# Fitting an antibody to a bacterial HIT domain-containing protein

How does an antibody grip a surface where acids and bases sit side by side, close to a proline, a methionine and a tyrosine? This site on a bacterial HIT domain-containing protein poses that problem: a side chain that suits one residue may be at odds with its neighbour.

Target sequence: MNDCIFCKIADKTIPSMTVYEDKNTLVFMDTAMDVDGHILVIPRVHAKNILDCDEETLSHLMSTVKKISRHLVNSCGYEGVNLLNASGESAGQSVGHFHIHIVPRKKGDNIDAWPHFNGAEHDTKEMFRKLVIK

Starting antibody Fv: VH: EVQLVQSGAEVKKPGSSVKVSCKASGYTFSTHDISWVRQAPGQGLEWMGEILPLFDLTYYAQKFQGRVTITADESTSTAYMELSSLRSEDTAVYYCARLQPTVPENGPYWGQGTLVTVSS VL: NFMLTQPHSVSESPGKTVTISCTRSSGSIANAFVQWYQQRPGSAPTTVIYRDNKRPSGVPDRFSGSIDSSSNSASLTISGLKTEDEADYYCQSLKFGPHDYVFGGGTKLTVL

Structure prediction before any mutation:
């Protein structure tokens, strides 16, 4: 908690360019300058990622993501959004505080948010048998 | 200790402008919002606007949009509020304040207030 | 675009408990933090409650804050009243958006 940069942003110890906030959620600009309008949505309560986030916190977070996404499309002139999240080191999570990226999209923006995958190594039936909840 | 020290009382004529200063100490000036709040005699508190100096972001209450200008000088750790086209109804004590509390224990801080009297 | 309504005045005897209400006219009181300020005559306001129910360092625990979603209101409760608690009290809430602050009209507390 004391070492978490997103906790410090949420408690105002570190300032941010805040897009929206309420008791449960903070929405602020990512400053990496990688795409126009890159936004972060975080819970104020510390949760590492989706795997350990409690249901109430998750519900508030996703409600806010919906609100911001609708604002971008309905009021800011965008046509769509990409929602990105990494949970766990192998998925590329670098900050240990649950966060959803929102990238606003419109035709001709030249953003590649949907990577090419190199193909599956196992057939779909094999993967189904491994993943099905019994 | 956080302190917000404001400029002294002013007497102004209708139609003129006033600029009140707020010098901050005891914290990193650029990283916290400074709000301006006024209180007319015998009346309640009225939020006017704020500035976040680090990003040069200003926000104004709709009632004051167009008449108030809030600025900050990071080199002197000082915020300013200028109110133009003064009327007698603008007679009030003007406060600067940090209204966004940080966690854990450092709540909002208020300046001592600046009386601005508008009279003909 | 909402209002916070407080009673104009309340009074109570030393040692007793008083509750000051703060009712929000539109939008949910529960979605934005409520803060409470004490203002003695001739002085600047000081904070007694922030973030609904937290006390700054130096504020005694007989001051408490609460939120009631069903009545769309916040409350400041002062127990064990002392004569030095005589002051004006203001609630404050955020509007939708990060930087609109709304104050209640204020409540004069008299300790008899």
């Amino acid at each position: 908690m004391n070492d978490c940069i997103f906790c410090k942003i949420a408690d105002k110890t570190i300032p941010s360019m805040t897009v929206y906030e309420d008791k449960n959620t903070l929405v602020f600009m990512d400053t990496a300058m990688d795409v126009d309008g890159h936004i972060l949505v975080i819970p104020r309560v510390h949760a590492k990622n989706i795997l350990d986030c409690d249901e109430e916190t998750l519900s508030h977070l996703m409600s806010t993501v919906k609100k911001i996404s609708r604002h971008l499309v309905n009021s800011c002139g965008y046509e769509g959004v990409n929602l990105l999240n990494a949970s766990g080191e192998s998925a590329g999570q670098s900050v240990g505080h649950f966060h959803i990226h929102i990238v606003p999209r419109k035709k001709g923006d030249n953003i590649d948010a949907w990577p090419h995958f190199n193909g599956a190594e196992h057939d779909t039936k094999e993967m189904f048998r491994k993943l099905v909840i019994k | 200790e956080v302190q917000l020290v404001q400029s002294g009382a002013e007497v102004k004529k209708p139609g003129s402008s006033v600029k009140v200063s707020c010098k901050a100490s005891g914290y990193t000036f650029s990283t916290h919002d400074i709000s301006w709040v006024r209180q007319a005699p015998g009346q309640g508190l009225e939020w006017m606007g704020e500035i976040l100096p680090l990003f040069d972001l200003t926000y104004y209450a709709q009632k004051f949009q167009g008449r108030v200008t809030i600025t900050a000088d990071e080199s002197t750790s000082t915020a300013y509020m200028e109110l133009s086209s003064l009327r007698s109804e603008d007679t009030a004590v003007y406060y600067c304040a940090r209204l966004q509390p940080t966690v854990p224990e450092n709540g909002p801080y208020w300046g001592q207030g600046t009386l601005v009297t508008v009279s003909s | 675009n909402f209002m916070l309504t407080q009673p104009h005045s309340v009074s109570e005897s030393p040692g007793k408990t008083v509750t000051i209400s703060c009712t929000r006219s539109s939008g949910s009181i529960a979605n934005a933090f409520v803060q409470w300020y004490q203002q003695r005559p001739g002085s600047a306001p000081t904070t007694v409650i922030y973030r609904d129910n937290k006390r700054p360092s130096g504020v005694p625990d007989r001051f408490s804050g609460s939120i009631d979603s069903s009545s769309n209101s916040a409350s400041l409760t002062i127990s064990g009243l002392k004569t030095e608690d005589e002051a004006d009290y203001y609630c404050q809430s955020l509007k939708f958006g990060p930087h609109d602050y709304v104050f209640g009209g204020g409540t004069k507390l008299t300790v008899l």

Residues are numbered sequentially along each chain, not by an antibody scheme. All structures here are predicted, and the binding outcomes are computed from them, not measured. Each trial mutates the template, the best design so far, and its mutations carry forward only if they improve on it.

## The target loop and the strand beyond it

Q: Heavy-chain T31 rests on target P15, while heavy-chain P101 has no stable contact. Are T31M and P101S together favourable or unfavourable for binding?

A: Neither; the prediction looks neutral, and the template stays. Methionine keeps the P15 contact and serine only grazes target K12, so the interface seems little changed.

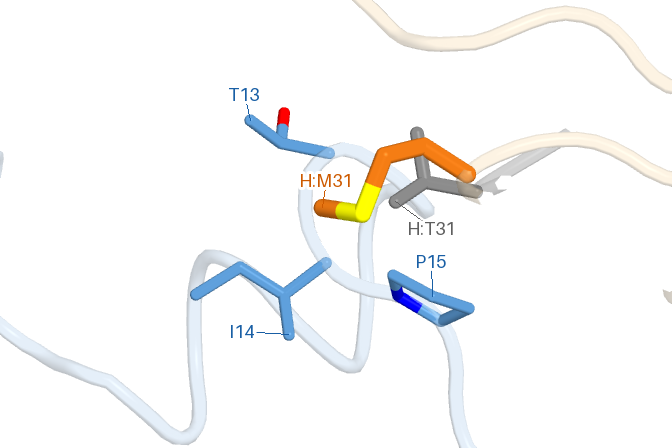
Heavy-chain T31M beside target T13, I14 and P15, with the old side chain gray, the new one orange and target residues blue. Each close-up shows one of several predicted models, with close polar atoms joined by dashes; the discussion ignores those that don't recur across predictions.

Q: Heavy-chain T31K comes with light-chain I29W, D52W and F96A. The old residues respectively touch target P15, graze K23, form a salt bridge with K23 and lie against Y20. Briefly, what happens to binding?

A: The set is predicted to impair it and is dropped. No reliable pose emerges. Losing the salt bridge and aromatic contact could explain this, but no mutation is isolated.

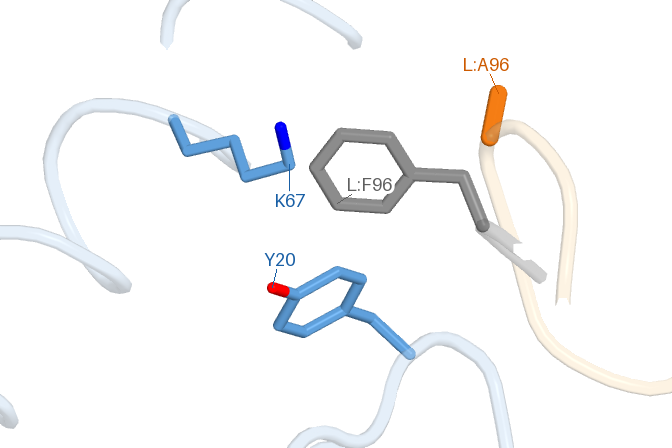
Light-chain F96A with target Y20 and K67.

Q: Heavy-chain H32 just brushes target K12. Is H32E harmful or helpful to the complex?

A: Very harmful in the prediction, so histidine stays. An acid near a lysine sounds attractive, yet the antibody cannot be placed confidently, and the contacts offer no explanation.

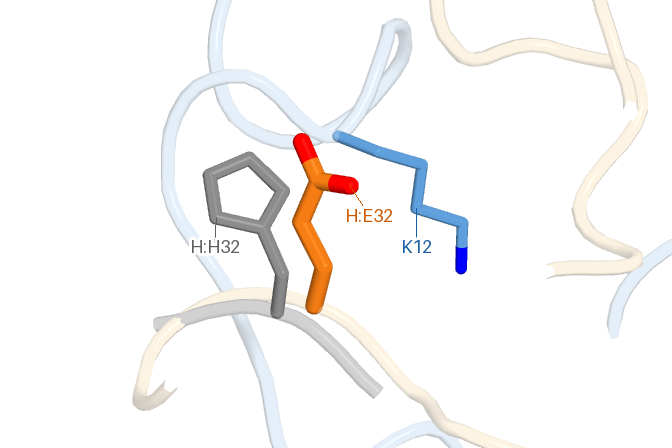
Heavy-chain H32E with target K12.

Q: Heavy-chain T102 leans on target K12. Light-chain A30 and N31 hydrogen-bond through their backbones to target K23, and light-chain F96 meets target Y20. Do heavy-chain T102P and light-chain A30D, N31D and F96N make a better, worse or equivalent binder?

A: A better predicted binder, which becomes the template. The proline spans target K12 and T13, light-chain D30 forms a salt bridge with K23, and light-chain D31 keeps the backbone bond. Light-chain N96 has no settled partner, and heavy-chain L52 and L54 slip off target P15. The added packing and charge pairing may outweigh those losses, though the credit cannot be divided.

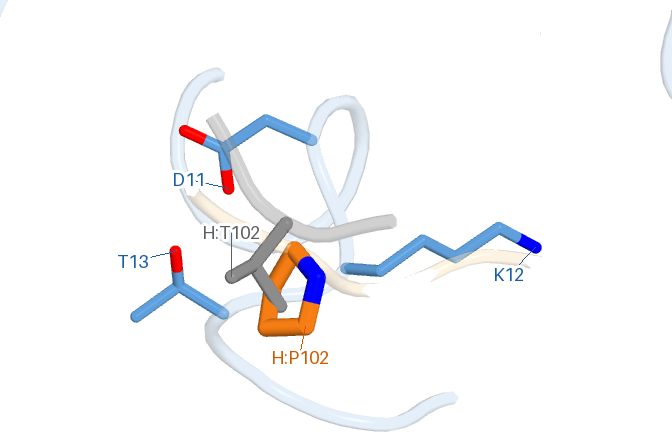
Heavy-chain T102P with target D11, K12 and T13.

## Around target P15 and M17

Q: Heavy-chain L57 sits against target M17. What is the expected affinity change for L57F?

A: An expected decrease, so leucine stays. Phenylalanine still meets M17, and heavy-chain L54 regains target P15. The contacts do not explain the drop, though the larger ring may fit less comfortably.

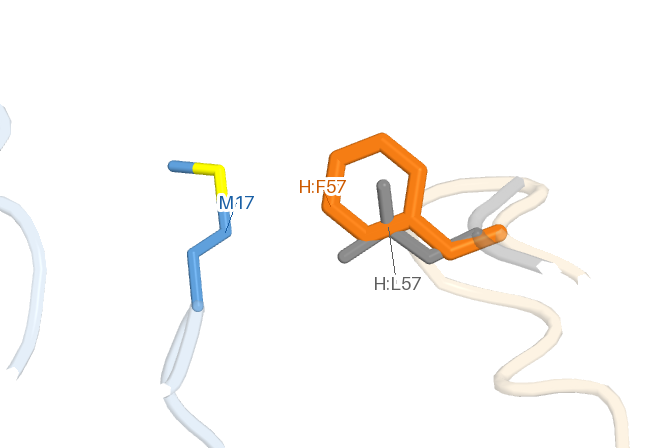
Heavy-chain L57F with target M17.

Q: Heavy-chain T31 touches target P15. After T31Y, does the antibody attach better?

A: Yes, it is predicted to attach better, and T31Y joins the template. Tyrosine lies against P15, and heavy-chain L52 returns there too. Aromatic faces often pair well with proline rings, which may be what the earlier methionine lacks.

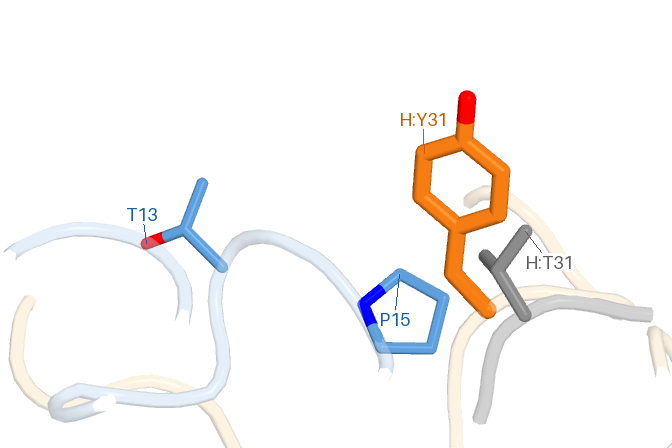
Heavy-chain T31Y with target T13 and P15.

Q: Heavy-chain L54 now only skims target P15, as light-chain L94 does target E21. Are heavy-chain L54I and light-chain L94K favourable or unfavourable?

A: Favourable, as modelled, and both enter the template. Isoleucine settles on P15, and lysine forms a salt bridge with E21. Heavy-chain H32 also meets target T13, heavy-chain Q100 hydrogen-bonds to E21, and the bridge from light-chain D30 to target K23 appears again. Closer packing and complementary charge could both contribute.

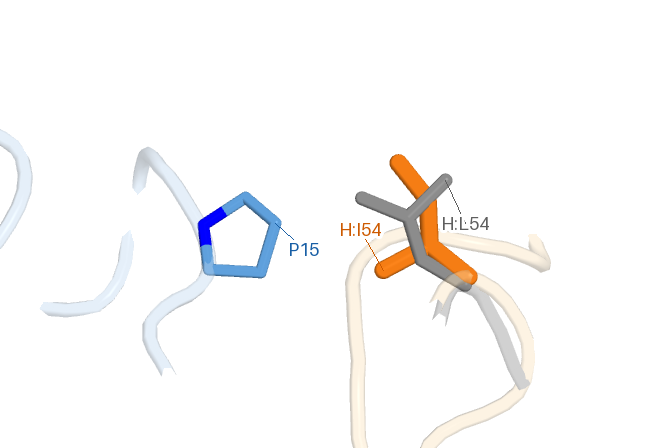
Heavy-chain L54I with target P15.

Q: Heavy-chain Y31 covers target P15. Light-chain D30 and D52 form salt bridges with target K23, while light-chain F33 presses against it. Is heavy-chain Y31L with light-chain D30S, F33V and D52S going to affect binding?

A: It sharply impairs predicted binding, and the template stands. No dependable pose remains. Stripping acidic and aromatic partners from K23 is a plausible cause, although losing the tyrosine may also matter.

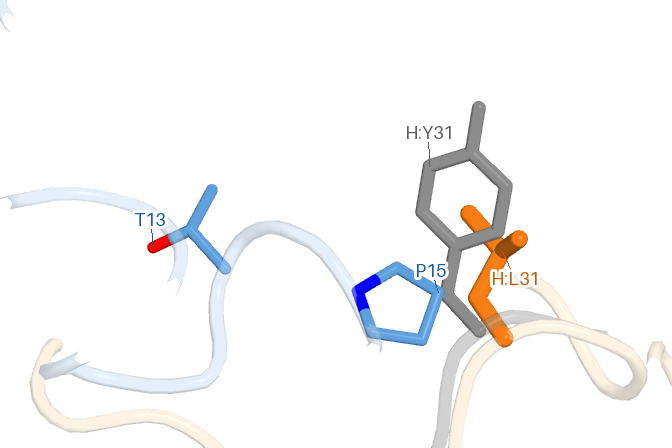
Heavy-chain Y31L with target T13 and P15.

## The charged residues of the site

Q: Heavy-chain Y31 contacts target P15, and light-chain D30 pairs with target K23. Light-chain D31 grazes target D22 and K23, and light-chain A32 grazes K23. Is heavy-chain Y31F with light-chain D30G, D31L and A32L harmful or helpful?

A: Neither; it is computed to be roughly neutral and is not kept. Phenylalanine holds P15, while light-chain G30 and L31 make backbone hydrogen bonds to K23. Both leucines touch D22, and L32 also reaches target E21. These contacts may offset the lost salt bridge.

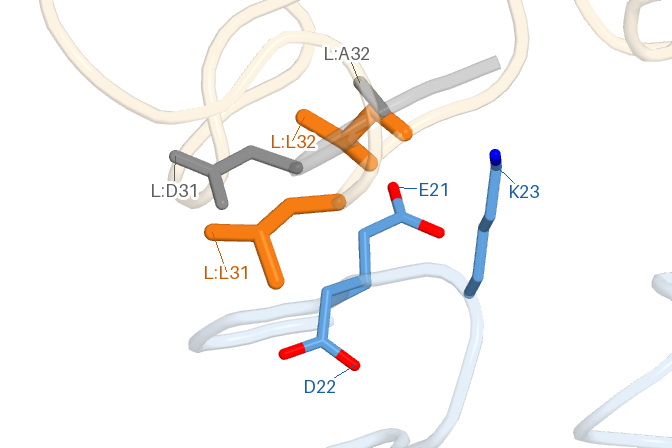
Light-chain D31L and A32L with target E21, D22 and K23.

Q: Heavy-chain Y31F, Q100W and P102N come with light-chain D52N. The tyrosine touches target P15, the glutamine K12 and E21, and the proline K12 and T13, while the aspartate pairs with K23. Better binder, worse binder or equivalent?

A: A far worse predicted binder, so it is set aside. Phenylalanine keeps P15, and tryptophan meets target K12, E21 and R44 without the E21 hydrogen bond. Heavy-chain N102 merely brushes R44, as light-chain N52 does K23. Heavy-chain H32 and L52 lose their packing, and heavy-chain V103 its backbone bond to target D11. Together the losses probably outweigh gains such as a salt bridge from heavy-chain D33 to K12.

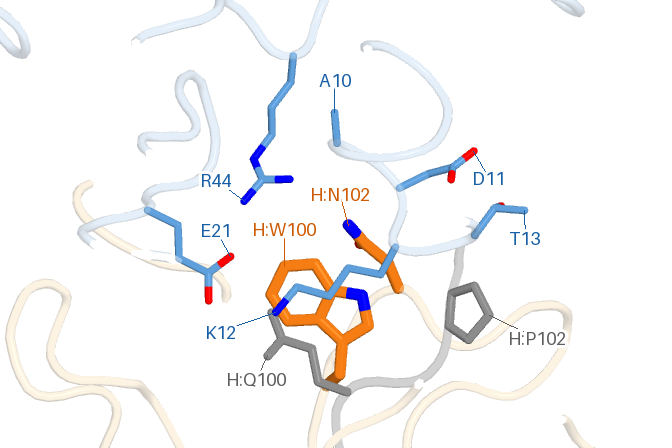
Heavy-chain Q100W and P102N with target residues including K12, T13, E21 and R44.

Q: Heavy-chain L57 rests on target M17, and heavy-chain P104 lightly touches target D11 and T13. What affinity change is expected from L57W with P104E?

A: A large predicted decrease; neither is kept. Tryptophan leaves M17 and only skims target T18, glutamate lands near the acidic D11, and heavy-chain H32 loses T13. Poor fit and charge repulsion are both plausible causes.

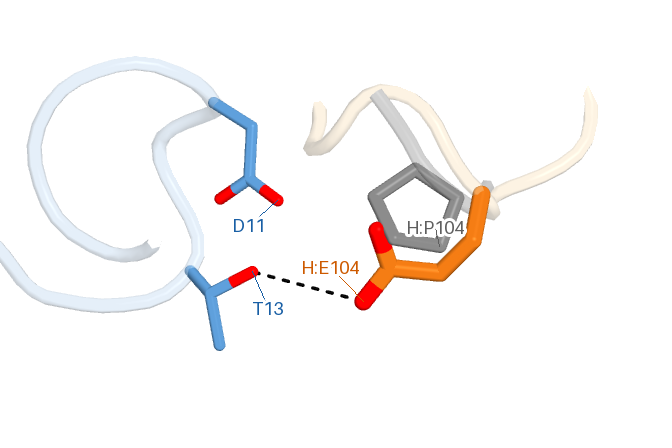
Heavy-chain P104E with target D11 and T13.

## From target P15 to the strand at Y20

Q: Light-chain N96 now lies against target Y20 and hydrogen-bonds to the backbone of target E21 through both its backbone and side chain. After N96I, does the antibody attach better?

A: No, it is predicted to attach less well, so asparagine stays. Isoleucine keeps Y20, but those hydrogen bonds disappear, as does the one from heavy-chain Q100 to E21. The polar amide seems to support this network.

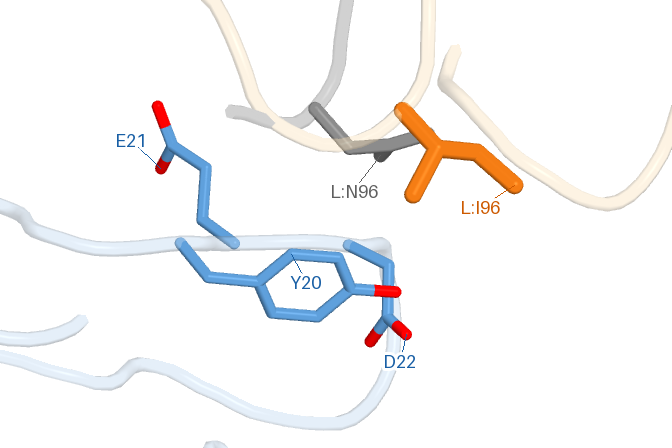
Light-chain N96I with target Y20, E21 and D22.

Q: Heavy-chain F55 spans target P15, S16 and M17. Is F55W favourable or unfavourable?

A: Neither; it looks neutral in the model, and phenylalanine remains. Tryptophan covers the same residues, so its extra size apparently adds little.

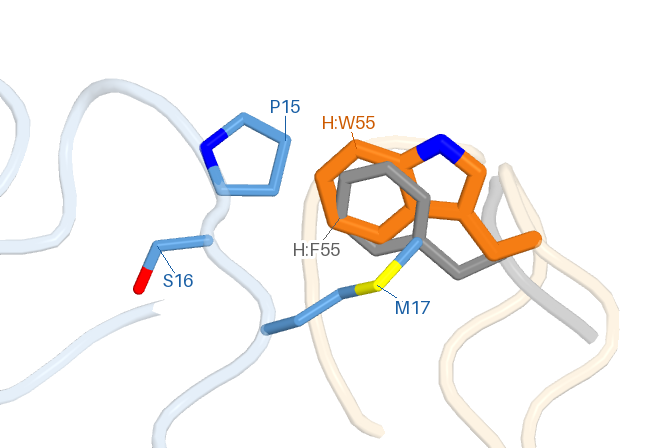
Heavy-chain F55W with target P15, S16 and M17.

Q: Heavy-chain D33 has no lasting contact, and heavy-chain P104 skims target D11 and T13. Light-chain A32 brushes target K23, and light-chain K94 pairs with target E21. What do heavy-chain D33A and P104T with light-chain A32F and K94S do to binding?

A: They have little predicted effect, leaving the template unchanged. The new alanine, threonine and serine find no steady partners. The E21 salt bridge goes, along with heavy-chain Q100's hydrogen bond and light-chain D30's salt bridge. Packing may compensate, as phenylalanine reaches target Y20 and D22, and light-chain P98 meets target T18.

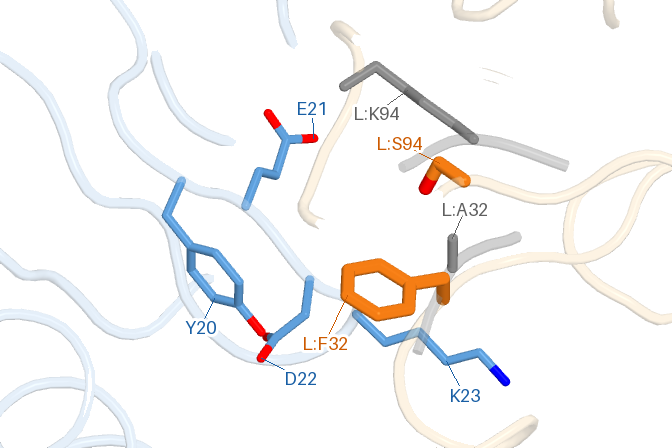
Light-chain A32F and K94S with target Y20, E21, D22 and K23.

## The whole interface

The best design carries heavy-chain T31Y, L54I and T102P with light-chain A30D, N31D, L94K and F96N. It is predicted to bind far better than the start, with a confidently modelled interface.

Final sequence: VH: EVQLVQSGAEVKKPGSSVKVSCKASGYTFSYHDISWVRQAPGQGLEWMGEILPIFDLTYYAQKFQGRVTITADESTSTAYMELSSLRSEDTAVYYCARLQPPVPENGPYWGQGTLVTVSS VL: NFMLTQPHSVSESPGKTVTISCTRSSGSIDDAFVQWYQQRPGSAPTTVIYRDNKRPSGVPDRFSGSIDSSSNSASLTISGLKTEDEADYYCQSKKNGPHDYVFGGGTKLTVL

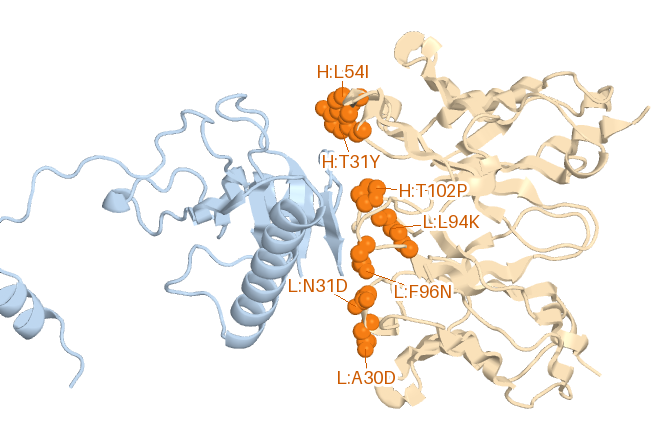
The final complex, with the target pale blue, the antibody pale orange and side chains that differ from the start as orange spheres.

Over target P15 to M17, the predictions favour a fitted hydrophobic cover: aromatic rings at heavy-chain 31 and 55, and aliphatic side chains at heavy-chain 52, 54 and 57. Along target D11 to T13, they favour keeping heavy-chain H32, P102 and V103.

Around the strand, they favour complementary polar groups. Target E21 takes a lysine at light-chain 94 and amides at light-chain 96 and heavy-chain 100. Target K23 takes acids at light-chain 30 and 52, beside the ring of light-chain F33. The salt bridges from light-chain 30 and 94 appear exchangeable for nearby packing, whereas every variant lacking light-chain D52 fares worse, always alongside other mutations.

The predictions argue against aromatic bulk at heavy-chain 57, glutamate at heavy-chain 32 and isoleucine at light-chain 96. More tentatively, they also discourage an acid at heavy-chain 104, next to target D11.